# Shaping a minibinder against a bacterial hydroxymethyltransferase

Target, a bacterial 3-methyl-2-oxobutanoate hydroxymethyltransferase or one domain of it: MKLLVIIFASTIFTSTFAQNQFSEADAHKVVNIFFEGFHKGDTLLMKSVMANAIIMQTAYTDKKGRPKLNSDDPNGFLSAIANRQADQKWDERLLDYKVEIDGNLAHVWTPYEFWFNENFSHCGANSFTLAKFDDGWKIIHLIDSRRKEGCK

Starting design, an 81-residue minibinder: MKVLLDVKVKVKDDDVDVEVKTDVPGLNDFDADAEIDDEGLVKATVELGFFHSHEYPVEFEAKFDKIEDNVYRGKVEVEIN

Predicted starting complex, target first:
């Protein structure tokens, strides 16, 4: 009678995967870099997180109650940031962040208040669309809403 | 800062439509209201602004040329601070 002893050696494979997944904190950081540059007047810092073909728009209601969509020149915007007068304080205050991520696409929603020289100016929300490029994640579309009523 | 406005005023029924174009890249009108008299004198208030920035109210009064039925056009220099 032959006794067959089968010894099953349980090998525990511990695998360390360095997975550099783009997180909600990373998306939050892209938006914060953009606004750091905005607040400081540092257009090189802003451009570091902007796609070359970025679309910039404002959706609002005019005084006659008509819906409007304004499309802005990104170079005109950056010029305004770089050339604003030293006594002007442009203060974007983000009230919240809502982030969604799917692969190489991310979206960040930020309700905001804009303050000018320590005075309330207007409020709204920002919609940031982010995409992954070879050299990092960039904003490809920034559209905001703006209103002077229903704020705070 | 001095800004050249190219302004078109259209009168339709009981309404006045104001279109503004500036000579400063990225500076747009977010709102405009105007009155026009029977001599073509336009009195207007315009809210100018850059993307994602403060709005600068400006006022002007100028005589505009009639270019079509119920359409007037003029150029006005204003200052924003």
């Amino acid at each position: 009678m032959k006794l067959l002893v089968i010894i099953f050696a349980s090998t525990i494979f511990t695998s360390t995967f360095a997975q550099n997944q783009f997180s909600e904190a990373d998306a939050h950081k892209v938006v914060n870099i953009f606004f750091e540059g905005f607040h400081k007047g540092d257009t090189l810092l802003m451009k570091s997180v902007m796609a070359n073909a970025i679309i910039m728009q404002t959706a609002y209601t005019d005084k006659k109650g008509r819906p409007k969509l304004n499309s802005d020149d990104p170079n005109g915007f950056l010029s305004a940031i770089a050339n604003r007068q030293a006594d002007q304080k442009w203060d974007e205050r983000l009230l919240d962040y809502k982030v969604e991520i799917d692969g190489n696409l991310a979206h960040v929603w930020t309700p905001y208040e804009f303050w000018f020289n320590e005075n309330f100016s207007h409020c709204g929300a920002n919609s940031f669309t982010l995409a992954k490029f070879d050299d990092g994640w960039k904003i490809i579309h920034l559209i905001d809403s703006r209103r002077k009523e229903g704020c705070k | 800062m001095k800004v050249l406005l190219d302004v078109k005023v259209k009168v339709k029924d009981d309404d006045v439509d104001v279109e503004v174009k500036t000579d400063v890249p990225g500076l747009n009108d977010f709102d405009a209201d105007a009155e026009i008299d029977d001599e073509g004198l336009v009195k207007a208030t315009v809210e100018l602004g850059f993307f994602h920035s403060h709005e600068y109210p400006v006022e002007f009064e100028a005589k505009f040329d009639k270019i079509e039925d119920n359409v007037y056009r003029g150029k006005v220099e204003v200052e924003i601070n």

The target site has a hydrophobic patch formed by Phe34, Phe35, Phe38, Met56, Phe77, Trp90 and Leu142, alongside acidic Glu92 and Asp144. Other parts of the site offer a strand bearing Thr58 and Tyr60, and the positive charges of Lys63, Lys64, Arg66, Arg146 and Lys148. The binder meets the patch with a loop spanning its residues 50 to 55, and lays its third strand against target Tyr60.

All structures and outcomes here are computed predictions of the interface, not measurements. Mutations are always in the binder, and each mutant is compared with the reference, the best design up to that point.

## The central loop and the third strand

The predicted verdict on p.Phe30Leu, p.Glu47Lys and p.Glu55Gln is reduced binding. The mutant cannot be placed reliably, so its contacts are unknown. In the reference, binder Glu47 and Glu55 form salt bridges to target Lys63, Arg146 and Lys148. Reversing one charge and erasing the other plausibly hurts, as may shrinking binder Phe30, which rests on target Thr58, Tyr60 and Arg146.

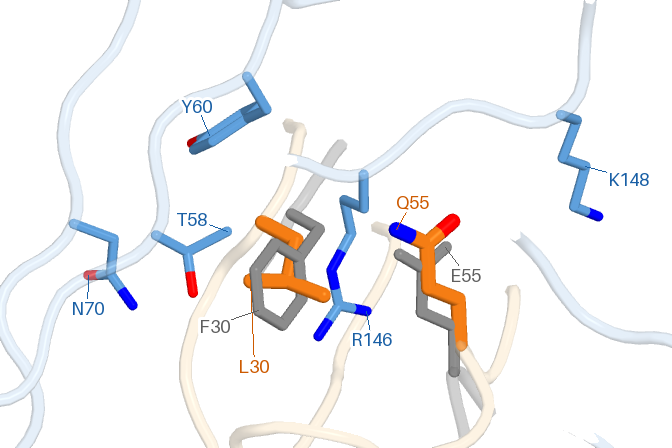
Close-up of p.Phe30Leu and p.Glu55Gln with target Thr58, Tyr60, Arg146 and Lys148, showing old side chains in gray, new ones in orange and target residues in blue. Here and below, any dashes link polar atoms that lie close in one sampled model; the text counts only contacts that most of the models share.

The next change, p.Phe51Ile with p.His52Met and p.His54Asp, is predicted to stabilize binding, and becomes the reference. Binder His52 hydrogen-bonds to target Glu92 and Asp144. Methionine gives up those bonds and lies against target Phe34, Phe35, Phe38, Phe77 and Leu142, where a flexible, nonpolar chain seems well suited. Binder Ile51 keeps most of the phenylalanine's packing, and Asp54 preserves the hydrogen bond to target Ser121. Any of the three may contribute.

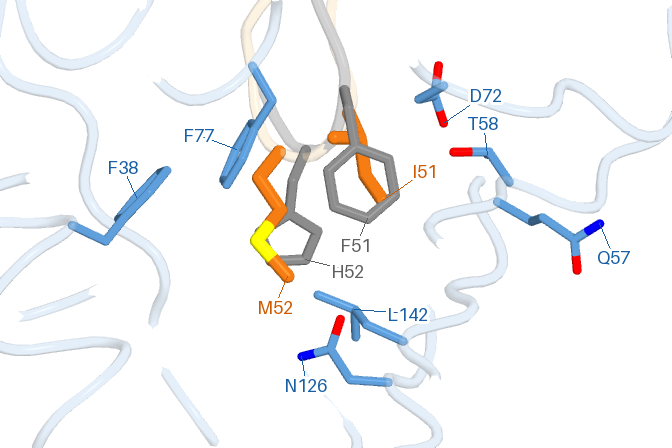
Close-up of p.His52Met and p.Phe51Ile with target Phe38, Gln57, Asp72, Phe77 and Leu142.

The mutant with p.Phe30His, p.Asp31Glu and p.Met52Pro is expected to bind worse. No dependable binding geometry emerges. Proline restricts the backbone and lacks methionine's reach into the target's phenylalanine cluster, though the altered side chains facing target Tyr60 and Lys63 could also matter.

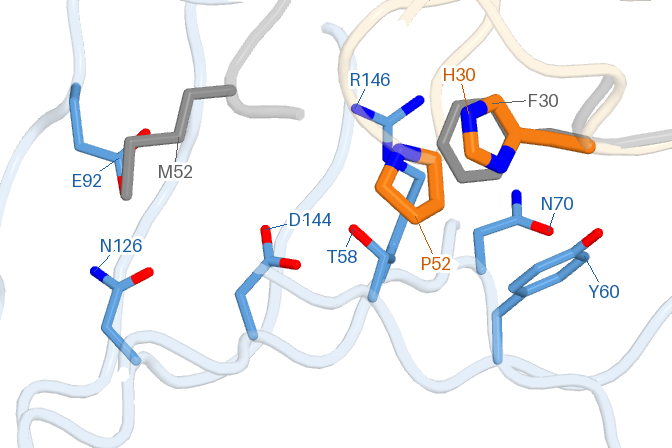
Close-up of p.Met52Pro and p.Phe30His, laid onto the earlier design's pose, with target Thr58, Tyr60, Glu92 and Asp144.

Combining p.Phe30Arg and p.Glu55Asp stabilizes the modelled complex, and both are carried forward. Binder Arg30 packs against target Tyr60 and hydrogen-bonds to it through the backbone, while the shorter Asp55 still pairs with target Arg146 and Lys148. These contacts do not readily explain the gain, especially as the new arginine lies near the like charge of target Arg146.

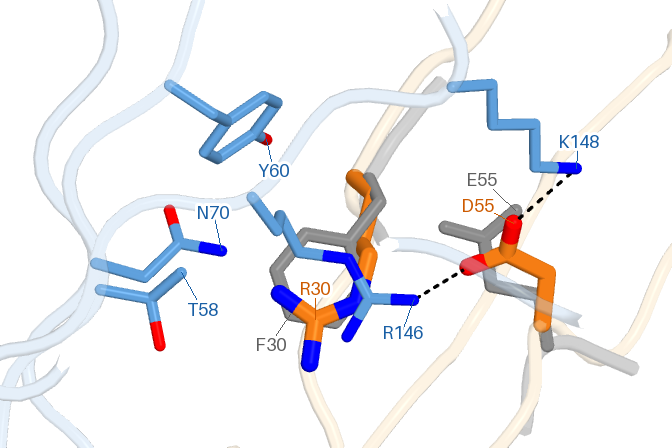
Close-up of p.Phe30Arg and p.Glu55Asp with target Thr58, Tyr60, Asn70, Arg146 and Lys148.

## The flanks of the loop

The mutant carrying p.Leu41Asn and p.Phe50Tyr gains predicted affinity and takes over as the reference. Binder position 41 has no lasting target contact in either form. Binder Phe50 touches target Ala80, whereas tyrosine also reaches Phe77, and neighboring binder Ile51 gains a backbone hydrogen bond to target Asp72. A snugger loop is a reasonable inference, although the tyrosine is not tested alone.

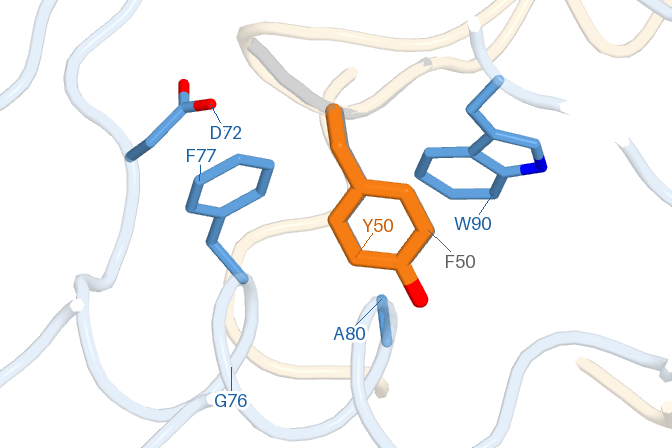
Close-up of p.Phe50Tyr with target Asp72, Gly76, Phe77, Ala80 and Trp90.

For p.Glu47Ser with p.Asp54Leu, the computed verdict is greatly reduced binding. Serine forfeits the salt bridge to target Lys63. Leucine adds packing against target Phe114 but cannot hydrogen-bond to Ser121. The extra nonpolar contact apparently fails to repay the lost polar ones.

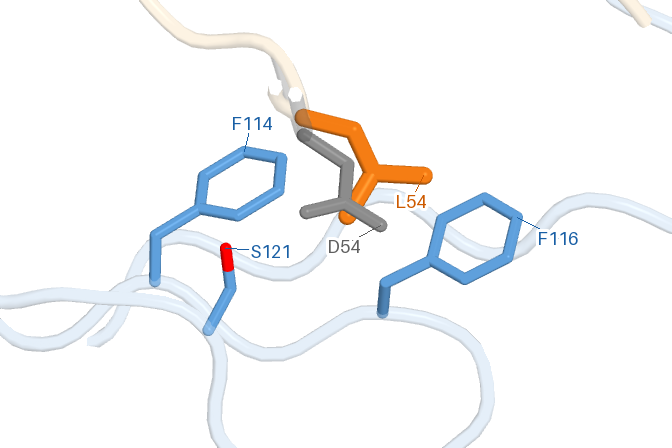
Close-up of p.Asp54Leu with target Phe114, Phe116 and Ser121.

Changing three positions through p.Arg30Tyr, p.Asp33Glu and p.Asp55Glu is predicted to destabilize binding. Binder Tyr30 adds packing and a hydrogen bond at target Thr58, and Glu55 keeps the aspartate's salt bridges. Binder Glu33, however, loses the bridge to target Lys64 and only grazes Lys63. That loss may count, but the mixed contacts leave the cause open.

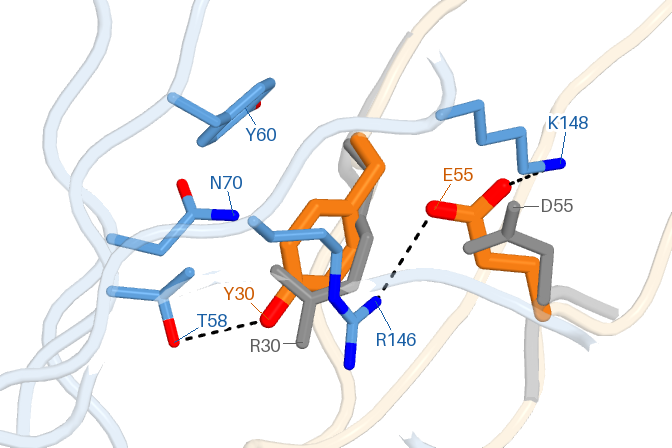
Close-up of p.Arg30Tyr and p.Asp55Glu with target Thr58, Tyr60, Arg146 and Lys148.

The p.Asp29Ala and p.Gly49Ala mutant is expected to bind better, and it replaces the reference. Binder position 29 skims target Tyr60 and Asn70 before and after, and Ala49 now brushes target Arg146. The clearer changes lie elsewhere: binder Arg30 stops packing against target Arg146 and hydrogen-bonds to Thr58 and Asn70, while binder Ile51 loses its backbone bond to target Asp72. The benefit may be indirect, through a better-seated arginine.

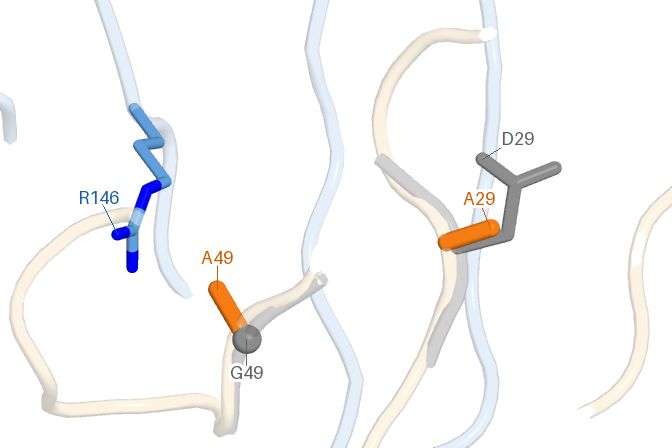
Close-up of p.Asp29Ala and p.Gly49Ala with target Arg146.

## The hydrophobic patch and its rim

Together, p.Arg30Tyr, p.Ile51Thr and p.Ser53Lys strongly destabilize the predicted complex. Tyrosine loses the arginine's hydrogen bonds to target Thr58 and Asn70 and its salt bridge to Asp72. Threonine, smaller and more polar than isoleucine, no longer packs against target Met56 or Leu142. Lysine forms salt bridges to target Glu92 and Asp144 but gives up the serine's backbone bond to Arg146. Attractive new charge pairs need not make a better interface.

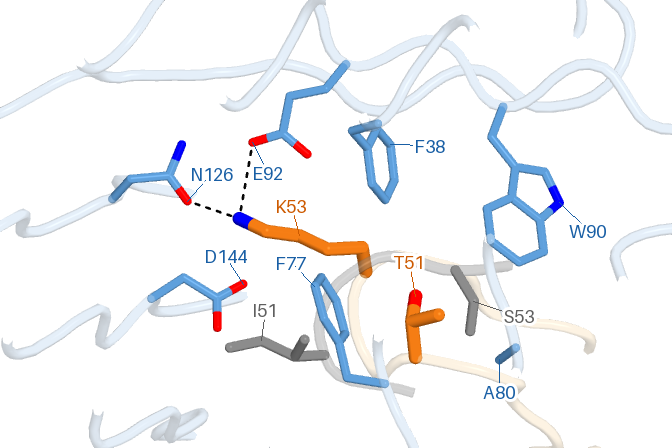
Close-up of p.Ser53Lys and p.Ile51Thr with target Phe38, Phe77, Trp90, Glu92 and Asp144.

With p.Glu47Asp, p.Tyr50Phe and p.Met52Gln, the binder loses much of its predicted affinity. Its placement is too uncertain to read contacts from. Glutamine resembles methionine in size but would bring a polar amide to the target's phenylalanines. The shorter acid facing target Lys63 and the missing tyrosine hydroxyl are also candidates.

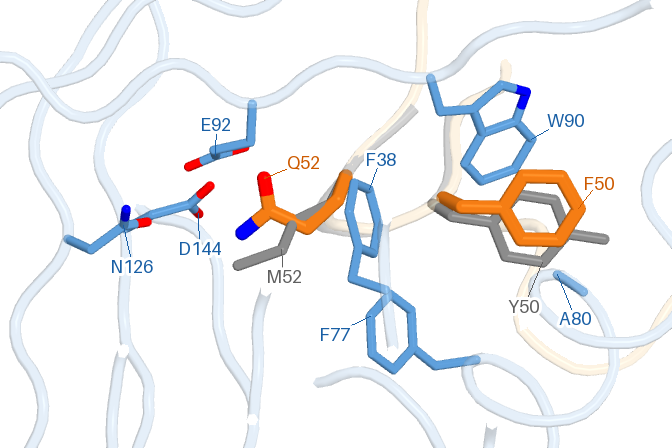
Close-up of p.Met52Gln and p.Tyr50Phe with target Phe38, Phe77, Ala80, Trp90 and Glu92.

The modelled verdict on p.Tyr56Ile, p.Lys75Phe and p.Asn81Arg is improved binding, and all three enter the reference. Binder Tyr56 only grazes target Trp90, and neither Ile56 nor either residue at binder position 75 holds a target contact. At the binder's C-terminus, arginine reaches where asparagine does not, hydrogen-bonding to target Gln85 and pairing with Asp87. This new anchor is the likeliest explanation, and it comes despite binder Asp33 losing its bridge to target Lys64.

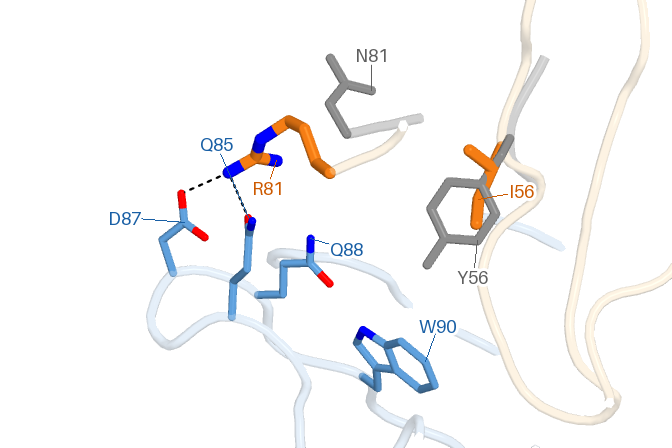
Close-up of p.Asn81Arg and p.Tyr56Ile with target Gln85, Asp87, Gln88 and Trp90.

The change to p.Met52Gly and p.Asp54Pro is computed to be highly destabilizing for binding. Glycine has no side chain to fill the space among target Phe34, Phe35, Phe38 and Phe77. Proline adds packing against target Trp90 and Phe114 but, like leucine earlier, loses the bond to Ser121. Binder Tyr50 also parts from target Phe77 and Arg146, suggesting that the loop shifts.

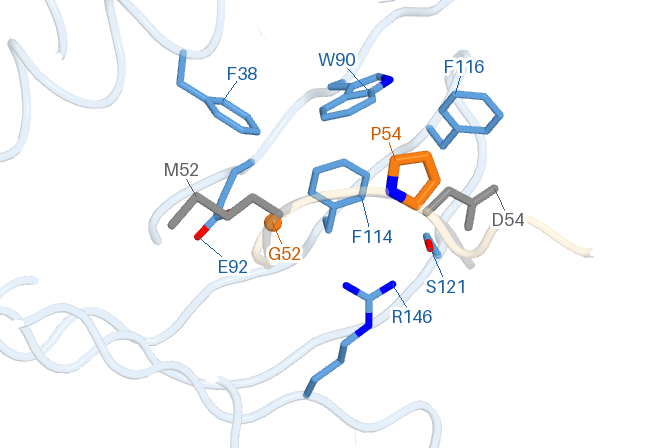
Close-up of p.Met52Gly and p.Asp54Pro with target Phe38, Trp90, Phe114, Phe116 and Ser121.

The p.Ile51Leu and p.Met52His mutant is expected to bind far worse. Leucine keeps the isoleucine's contacts except with target Asp144. Histidine restores a hydrogen bond to target Glu92 but loses Phe34 and Leu142. Together with the earlier exchange at binder position 52, this suggests that nonpolar packing matters more here than that bond.

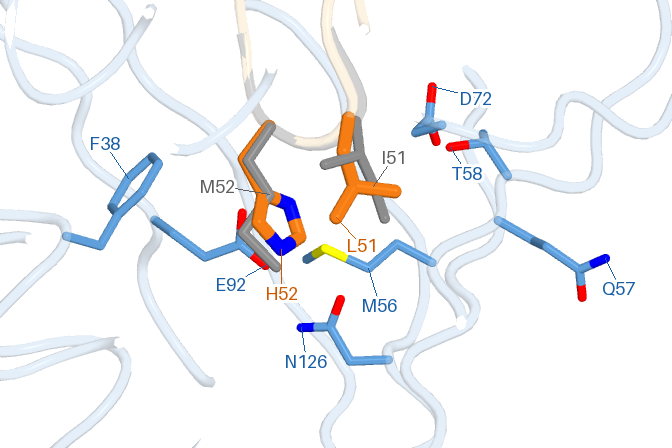
Close-up of p.Met52His and p.Ile51Leu with target Phe38, Met56, Asp72 and Glu92.

## Around target Tyr60 and Trp90

Introducing p.Arg30Trp and p.Ser53Thr greatly destabilizes the complex in the prediction. The mutant finds no convincing position on the target. Tryptophan could not reproduce the arginine's salt bridge to target Asp72, and threonine's extra methyl may crowd the serine's place beside target Trp90.

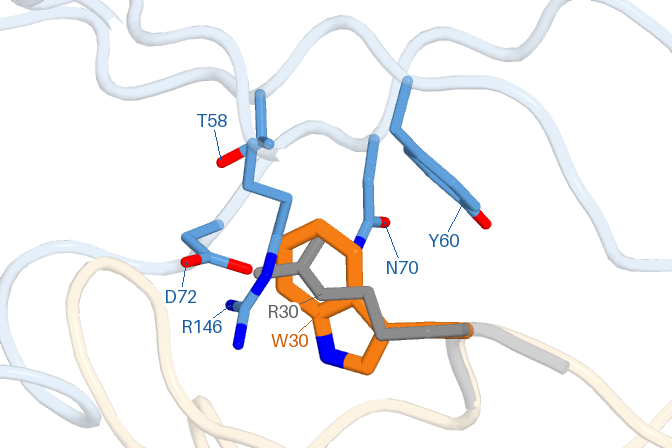
Close-up of p.Arg30Trp with target Thr58, Tyr60, Asn70, Asp72 and Arg146.

The mutant bearing p.Ala29Leu, p.Ser53Leu and p.Arg81His drops sharply in predicted affinity. Binder position 29 remains marginal, while histidine loses the arginine's links to target Gln85 and Asp87. Binder Leu53 keeps the serine's contacts and adds target Phe38, yet binder Met52 loses target Leu142, and binder Tyr50 loses target Phe77 and Arg146. The added bulk may unsettle the loop, compounding the lost terminal anchor.

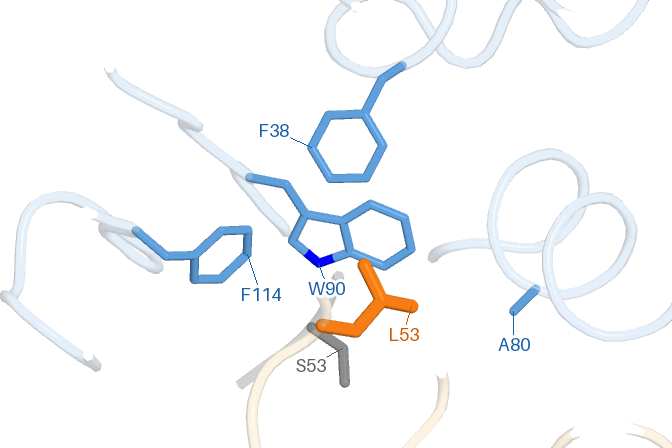
Close-up of p.Ser53Leu with target Phe38, Ala80, Trp90 and Phe114.

The predicted verdict on p.Pro25Thr, p.Asp31Gly and p.Tyr50Phe is much weaker binding. No trustworthy complex results. In the reference, binder Pro25 rests on target Asp73, and binder Asp31 lies against target Asp62 and hydrogen-bonds to the Lys63 backbone. Removing a proline and adding a glycine could loosen the binder's backbone. Phenylalanine at binder position 50 is tolerated in earlier references, so it is unlikely to be the whole cause.

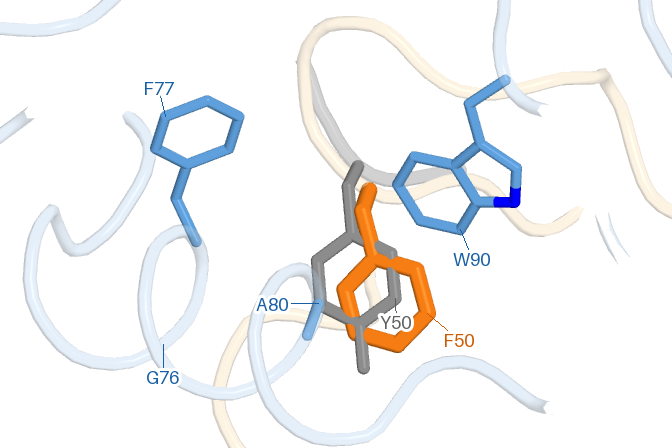
Close-up of p.Tyr50Phe with target Gly76, Phe77, Ala80 and Trp90.

The pair p.Ser53Tyr and p.Asp55Trp is predicted to be severely destabilizing for binding. The mutant's orientation on the target is unresolved. Tyrosine may be too large beside target Trp90, and tryptophan has no negative charge to offer target Arg146 and Lys148.

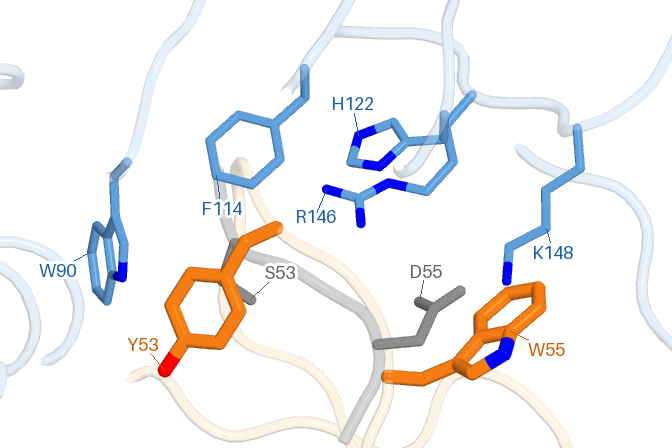
Close-up of p.Ser53Tyr and p.Asp55Trp with target Trp90, Phe114, His122, Arg146 and Lys148.

## The complete interface

The best design overall is the reference established by p.Tyr56Ile, p.Lys75Phe and p.Asn81Arg. Its interface is modelled with confidence, and it is predicted to bind far better than the starting design.

Final sequence: MKVLLDVKVKVKDDDVDVEVKTDVPGLNARDADAEIDDEGNVKATVELAYIMSDDIPVEFEAKFDKIEDNVYRGFVEVEIR

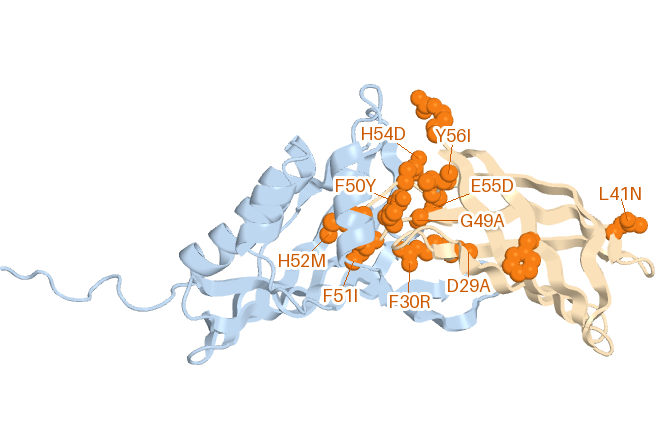
The whole final complex, with the target in pale blue, the binder in pale orange and side chains that differ from the start as orange spheres.

Because every mutant combines mutations, preferences at single positions remain inferences. At the center, the predictions favor binder Tyr50 against target Phe77 and Ala80, branched Ile51 against target Met56 and Leu142, and flexible, nonpolar Met52 among the target's phenylalanines. The loop continues with a small serine at 53 beside target Trp90, a hydrogen-bonding aspartate at 54 for target Ser121, and an acid at 55 for target Arg146 and Lys148.

Around that center, they favor complementary charges. Binder Arg30 engages target Thr58, Tyr60, Asn70 and Asp72, and binder Arg81 reaches target Gln85 and Asp87. Binder Asp15, Asp17 and Glu47 pair with target Lys64, Arg66 and Lys63, respectively.

The predictions argue against polar residues, glycine or proline at binder position 52, larger side chains at 53, nonpolar ones at 54, swapping Arg30 for an aromatic ring, and removing the negative charge at 47 or 55.